# A nanobody against the strands and turn of a cupin

The target was a cupin from the Terrabacteria group of bacteria, possibly one domain of a larger protein.

Target sequence: MAHDTSPADRLRSEGLRPTTWGNGPGDVYWAHDHEYDKVIVVERGSIRFGVGREGAPADLAAGDRLELPAGTRHDAVVGSDGVACLEAHLPAGHLAALRILAAGEW

The binder was a nanobody of 126 residues, numbered sequentially along the chain rather than by an antibody scheme.

Starting sequence: QVQLVESGGGLVQAGGSLRLSCAVSGRSVSRFAMGWFRQAPGKEREFVAGISNSGSSTYVADSAKGRFTISRDNAKNSVYLQMDSLKPEDTALYYCAANDLGVPQHYDAEEEYDYWGQGTQVTVSS

The two are predicted to dock like this:
């Protein structure tokens, strides 16, 4: 197996400062963007993001990671079992691109 | 143009009940997670209860747990706080507040709320 390290510890080893949040089934985050880069990792449950001007879907489940460069429009709907996420911020320009990474890919 | 108007406050004897209403105008209440806060004279404003924009999650402060219930009625564009077993310590100005991001990360953090009502007074006599 690759690692027993928690997702939070893995983010800290990258020099990130993760915080936690979670919400209940069907909760909605309306479309917005930020002037900073953002990394999100799902710890439990699921969440569907709509990303970019076209709202391209990104479905994340436990272990999945989303990298959102500054200025990337996104919205979200929490999955039927709720969600718990880790989130960390970086100065704009540290993420080269929008990336959706499955649990085994990072 | 989003406005929140609280009503339903008043004078009640200890052990009694009141139902507060928060009427939302300018936007559908279904857009917002909603919170109730209260401020007694000389004290800091404190969180009482919150409800997610979907209505699937509710949160109640420990001081009110088991006594207060938050609910929403999207058809009436309103949120309610049912307050039972009232105590003199519940005497305060009660505010409703709305989060325009959809849901807050921390329901008890005042800075997460974008719109606030002017409050309705609840006075509980001993």
């Amino acid at each position: 197996m690759a690692h027993d390290t928690s997702p939070a510890d893995r983010l800290r080893s990258e020099g990130l400062r993760p915080t936690t949040w979670g919400n209940g089934p069907g909760d909605v985050y309306w479309a917005h963007d930020h002037e900073y880069d953002k990394v999100i990792v799902v710890e439990r449950g699921s969440i569907r993001f709509g990303v970019g001007r076209e709202g391209a879907p990104a479905d994340l489940a436990a272990g999945d990671r989303l990298e959102l460069p500054a200025g990337t429009r996104h919205d979200a709907v929490v999955g039927s079992d709720g969600v718990a996420c880790l989130e960390a911020h970086l100065p704009a320009g540290h993420l080269a691109a929008l990336r959706i990474l499955a649990a085994g890919e990072w | 143009q989003v406005q929140l108007v609280e009503s339903g406050g008043g004078l009640v004897q200890a052990g009694g009940s009141l139902r507060l209403s928060c009427a939302v105008s300018g936007r559908s209440v279904s857009r917002f997670a909603m919170g109730w806060f209260r401020q007694a004279p000389g004290k800091e404003r404190e969180f009482v209860a919150g409800i997610s924009n979907s209505g699937s999650s509710t949160y109640v402060a420990d001081s009110a747990k088991g006594r207060f219930t938050i609910s929403r009625d999207n058809a009436k564009n309103s949120v309610y706080l049912q307050m039972d077993s009232l105590k003199p310590e519940d005497t305060a100005l009660y505010y409703c507040a709305a989060n325009d991001l959809g849901v807050p990360q921390h329901y008890d953090a005042e800075e997460e709320y974008d719109y606030w009502g002017q409050g309705t007074q609840v006075t509980v006599s001993s």

The site on the target centred on two strands, T19–N23 and G26–Y29, joined by a turn at G24 and P25. Loop residues W30 and H32 and strand residue E87 completed it. At the start, the binder's CDR1 met W30, its CDR2 met P25 through V28, and its CDR3 reached from W21 to H32. All structures and effects on binding described here were computed, not measured.

Each design was made from, and compared with, the best one so far, called the working design. Mutations always refer to the binder.

## The loops around target D27 and W30

S52→G/S54→K, both in CDR2, improved predicted binding. Binder S52 had hydrogen-bonded to target D27, which the glycine only grazed. Binder S54 had bonded to D27 and the P25 backbone, whereas K54 lay against target G26, D27 and V28 and bonded to D27 through its own backbone. Binder P104 and Y107 also gained hydrogen bonds to target N23. Lysine's long chain may have covered the strand better, though neither mutation was tested alone. This became the working design.

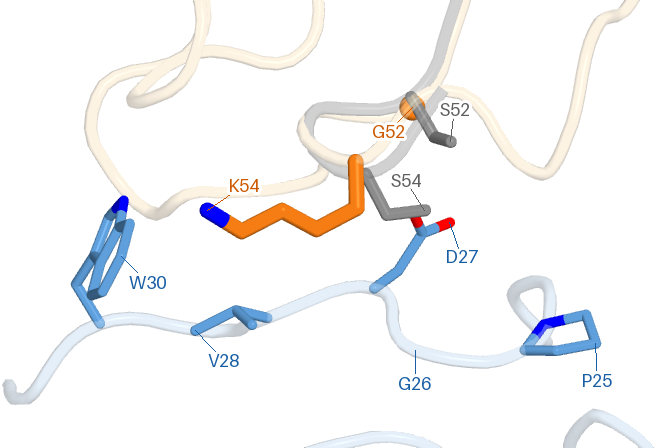
S52→G/S54→K beside target P25, G26, D27, V28 and W30, with old side chains in gray, new ones in orange and target residues in blue. Each close-up shows one of several predicted models, with close polar atoms joined by dashes; the description keeps to bonds found in a majority of the models.

N53→D/L101→I was predicted to be severely damaging. In CDR2, N53 had hydrogen-bonded to the backbone of target V28. In CDR3, L101 had paired backbones with target W30 and rested against H32. The mutant could not be placed reliably, so its contacts were unknown. Aspartate lacks asparagine's side-chain donor and would bring negative charge near target D27, while isoleucine branches closer to the backbone than leucine. Either could have mattered.

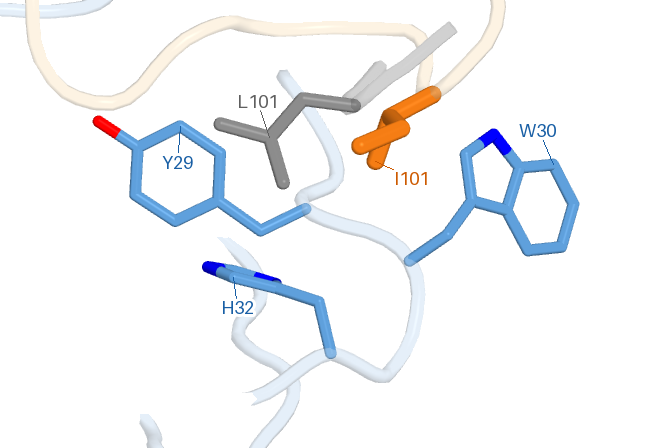
L101→I with target Y29, W30 and H32.

With L101→H/Y107→T in CDR3, predicted binding was reduced. Binder H101 kept the backbone bond to target W30 but lost leucine's contact with H32. The short T107 only brushed target N23, to which tyrosine had hydrogen-bonded. Both positions thus gave up a side-chain interaction, a plausible cause of the decline.

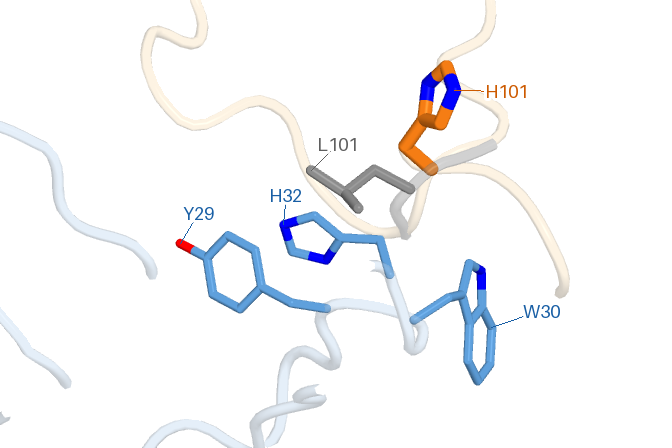
L101→H near target Y29, W30 and H32.

S30→P/S57→G was predicted to diminish binding. In CDR1, proline skimmed target W30 just as serine had. In CDR2, glycine lost serine's faint contact with target G24 and D27. Such small differences explained little, although proline restricts a backbone and glycine loosens it, so loop shape may have been involved.

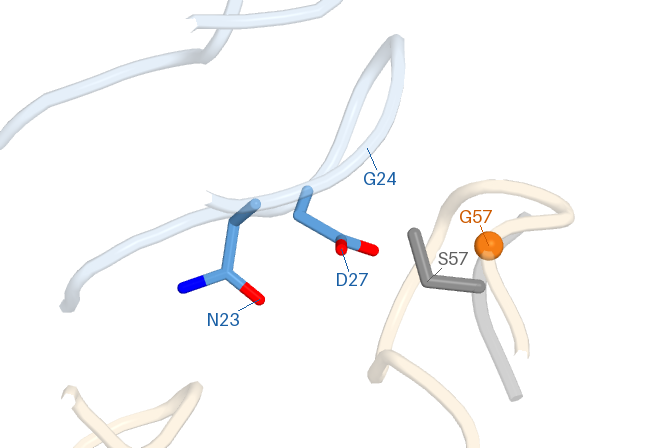
S57→G near target N23, G24 and D27.

Predicted binding was sharply reduced by S30→Y/P104→G, and no dependable complex emerged. Binder S30 had been marginal to target W30, while P104 in CDR3 had bonded to target N23 through its backbone. Glycine can make that bond too, so the trouble may have been lost rigidity, the bulk of the new tyrosine, or both.

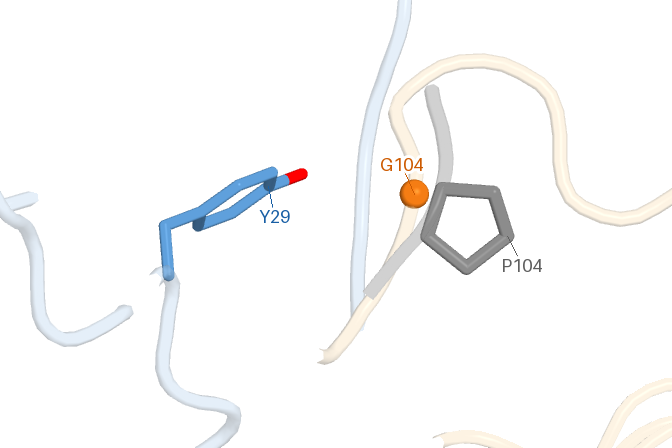
P104→G with target Y29.

## The turn at G24–P25 and the neighbouring strands

G55→S/S57→N in CDR2 was predicted to boost binding. Binder G55 had scarcely reached target D27. Serine lay against the target's G24–P25 turn and hydrogen-bonded to D27 through both backbone and side chain. N57 settled against target G24, which S57 had only grazed. A small hydroxyl suits an exposed carboxylate, and a glycine in the target leaves room for close approach, so both mutations may have helped. They were carried into the working design.

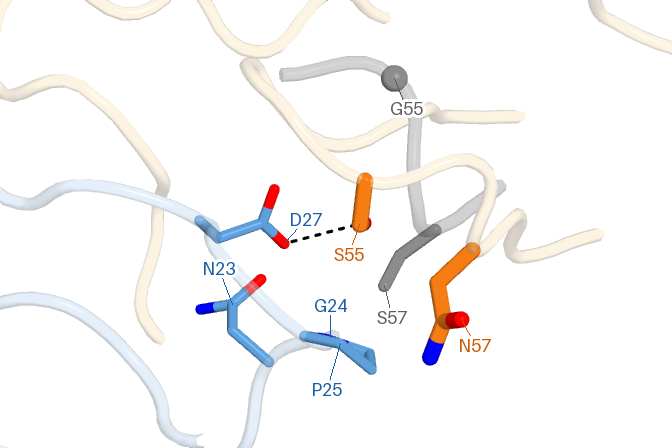
G55→S/S57→N beside target N23, G24, P25 and D27.

Q105→G/Y107→D in CDR3 was predicted to be highly damaging. In the working design, Q105 lay against target W21 and hydrogen-bonded to E87, while Y107 both touched and bonded to target N23. The mutant had no trustworthy placement. Glycine removed the amide and aspartate replaced a long aromatic side chain with a short charged one, probably stripping support from this end of the interface.

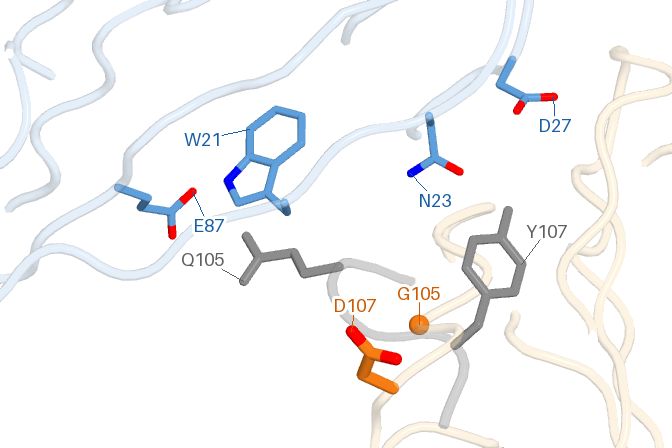
Q105→G/Y107→D overlaid on the working design's pose, with target W21, N23, D27 and E87.

G52→N/H106→T greatly reduced predicted binding, leaving the docking uncertain. Binder G52 had made only glancing contact with target D27, as had H106 in CDR3 with target T20. The lost contacts did not explain so large an effect. Asparagine may have crowded CDR2, or histidine may have helped shape CDR3.

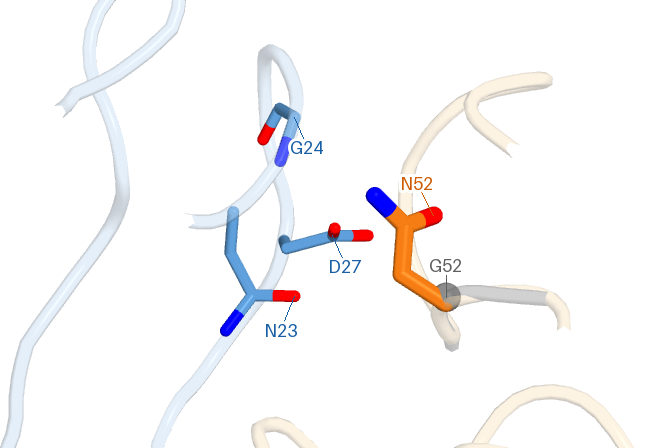
G52→N overlaid on the working design's pose, near target N23, G24 and D27.

L101→R/Y107→V was predicted to diminish binding steeply, and again the binder found no convincing position. Arginine put a long, charged side chain where leucine had rested on target H32. Valine offered neither the ring nor the hydroxyl that tyrosine had available for target N23. Like L101→H/Y107→T, this design suggested that at least one of the original side chains mattered.

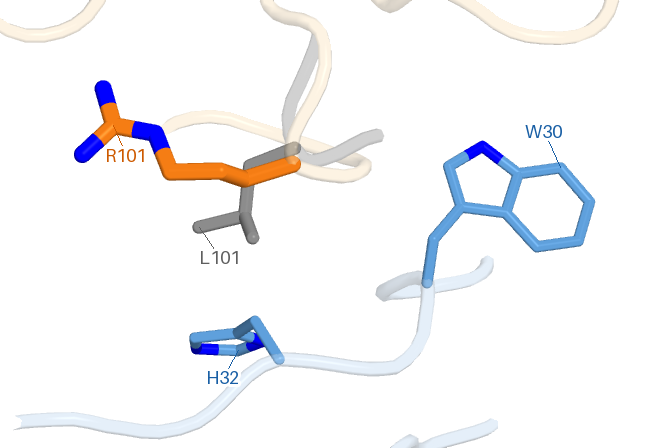
L101→R near target W30 and H32.

## CDR1 and the contacts from N23 to W30

S28→T/A33→G in CDR1 was predicted to be advantageous. Neither binder position contacted the target consistently, before or after, so contacts did not account for the gain. An indirect effect on loop conformation was possible. Both mutations joined the working design.

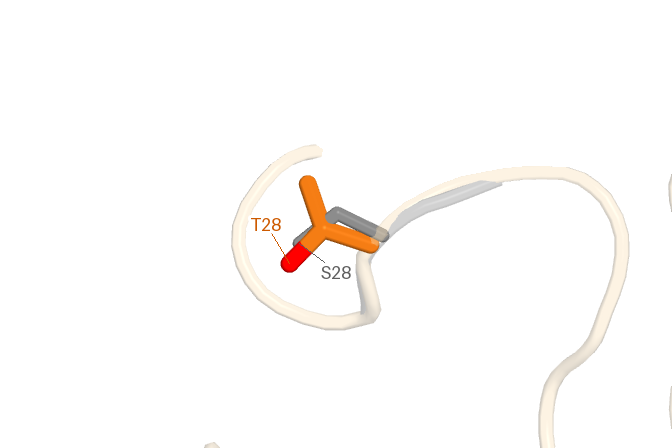
S28→T, with no target residue close enough to be drawn.

R31→H/P104→G reduced predicted binding. In CDR1, H31 kept arginine's backbone bond and packing with target W30 and added a side-chain hydrogen bond. G104 kept the backbone bond to target N23, and binder V103 gained a backbone pairing with target V28. The contacts therefore did not explain the loss. Extra hydrogen bonds may not have repaid a looser CDR3 or a poorer fit against the tryptophan.

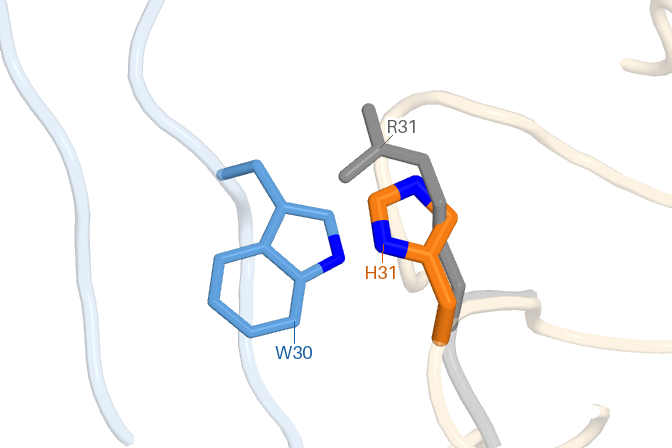
R31→H beside target W30.

For N53→S/P104→G, predicted binding was greatly reduced. Binder N53 had bonded to target D27 and the V28 backbone and rested on V28, but serine only skimmed V28 and W30. The backbone bond at binder position 104 moved from target N23 to Y29. Binder K54 lost its hold on target G26 and D27, although N57 gained contacts with P25 and D27. Since P104→G had appeared in the previous, milder loss, the comparison pointed toward asparagine as an anchor for CDR2, without isolating it.

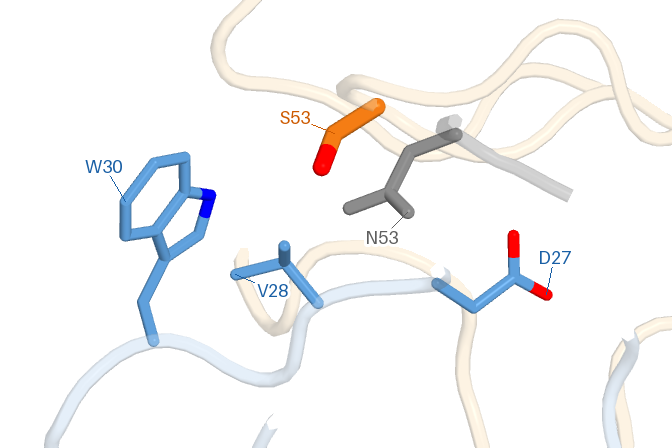
N53→S beside target D27, V28 and W30.

G52→R/S55→I in CDR2 was predicted to be very damaging, with no reliable arrangement of the two proteins. Isoleucine could not supply the hydroxyl that S55 had offered target D27. Arginine might seem a natural partner for that aspartate, but charge helps only if the side chain fits, and position 52 may have had too little room.

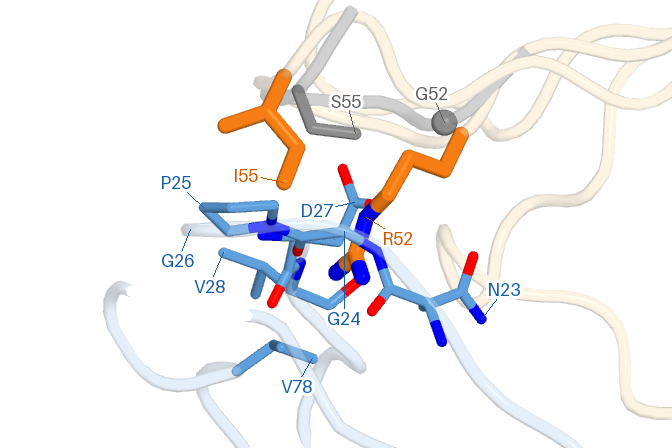
G52→R/S55→I overlaid on the working design's pose, near target N23 through V28 and V78.

R31→K/V103→A was predicted to diminish binding. Binder K31 made the same kinds of contact with target W30 as arginine. In CDR3, V103 had nestled against target N23, D27 and Y29. Alanine kept D27 and Y29 and gained a backbone pairing with V28, but no longer reached N23. The smaller side chain may have underfilled this spot, and lysine lacked arginine's flat guanidinium group, which stacks well on aromatic rings.

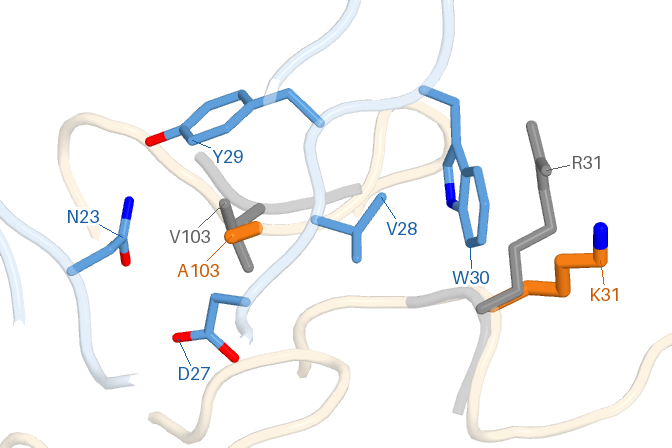
R31→K/V103→A with target N23, D27, V28, Y29 and W30.

Predicted binding fell heavily with G52→L/V103→I, and the complex could not be modelled with confidence. Both mutations added bulk where the binder had approached target D27, lightly at G52 and closely at V103. Crowding was a reasonable inference, consistent with the asparagine and arginine designs at position 52.

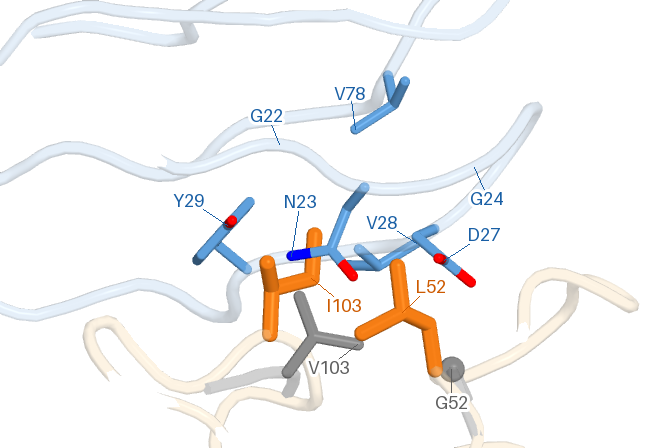
G52→L/V103→I overlaid on the working design's pose, near target N23, D27, V28 and Y29.

R31→S/V103→I was also predicted to be strongly damaging. Binder S31 kept the backbone bond to target W30 but no longer lay against it. I103 retained valine's contacts with target N23, D27 and Y29 and added V28, so isoleucine could be accommodated here. Lost cover on the tryptophan was the visible deficit, although a cost from isoleucine could not be excluded.

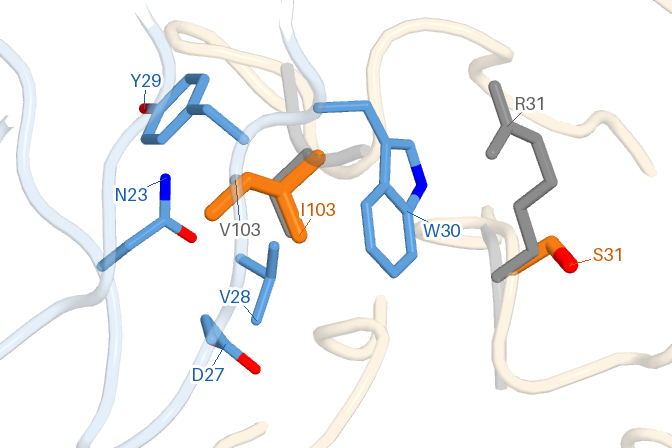
R31→S/V103→I with target N23, D27, V28, Y29 and W30.

## The whole interface

The best design overall carried S28→T/A33→G/S52→G/S54→K/G55→S/S57→N. Its predicted binding was greatly improved over the start, and its interface was modelled with confidence.

Final sequence: QVQLVESGGGLVQAGGSLRLSCAVSGRTVSRFGMGWFRQAPGKEREFVAGIGNKSSNTYVADSAKGRFTISRDNAKNSVYLQMDSLKPEDTALYYCAANDLGVPQHYDAEEEYDYWGQGTQVTVSS

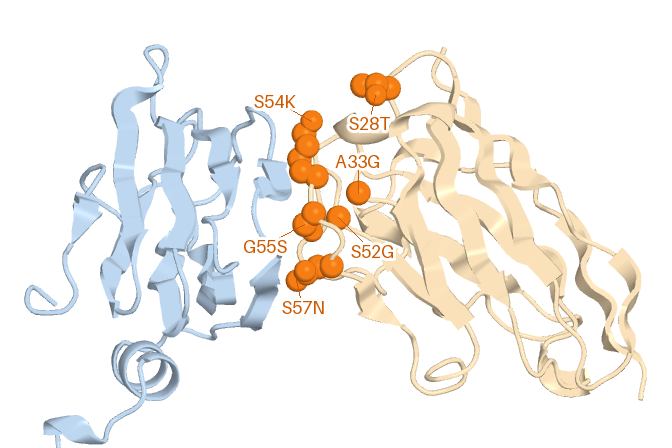
The final complex, with the target in pale blue, the binder in pale orange and side chains that differ from the start as orange spheres.

Mutations always came in pairs, so preferences at single positions remained inferences. Along the target's turn and following strand, the predictions favored a polar CDR2 that fitted closely. Binder N53 offered an amide to the V28 backbone, K54 laid a long chain across G26, D27, V28 and W30, S55 gave D27 a hydroxyl, and N57 rested on G24. Binder Y59 added a hydrogen bond to target N23. Glycine was favored at binder position 52, and T28 with G33 was favored outside the interface.

Around target W30, the predictions favored backbone hydrogen bonds from binder R31 and L101, with arginine against the tryptophan and leucine against H32. The rest of CDR3 was best served by a medium hydrophobic side chain, V103, against target N23, D27 and Y29, a rigid P104 and an aromatic, hydrogen-bonding Y107 at N23, and the amide of Q105 at W21 and E87.

The predictions argued against bulk at binder position 52, against losing the amides at 53 and 105 or the hydroxyl at 55, against glycine at 104, and against shortening the side chains at 31 and 107. They also disfavored the replacements tried at 30, 101 and 103, even conservative ones, so neither chemical similarity nor an extra hydrogen bond was enough to expect better binding.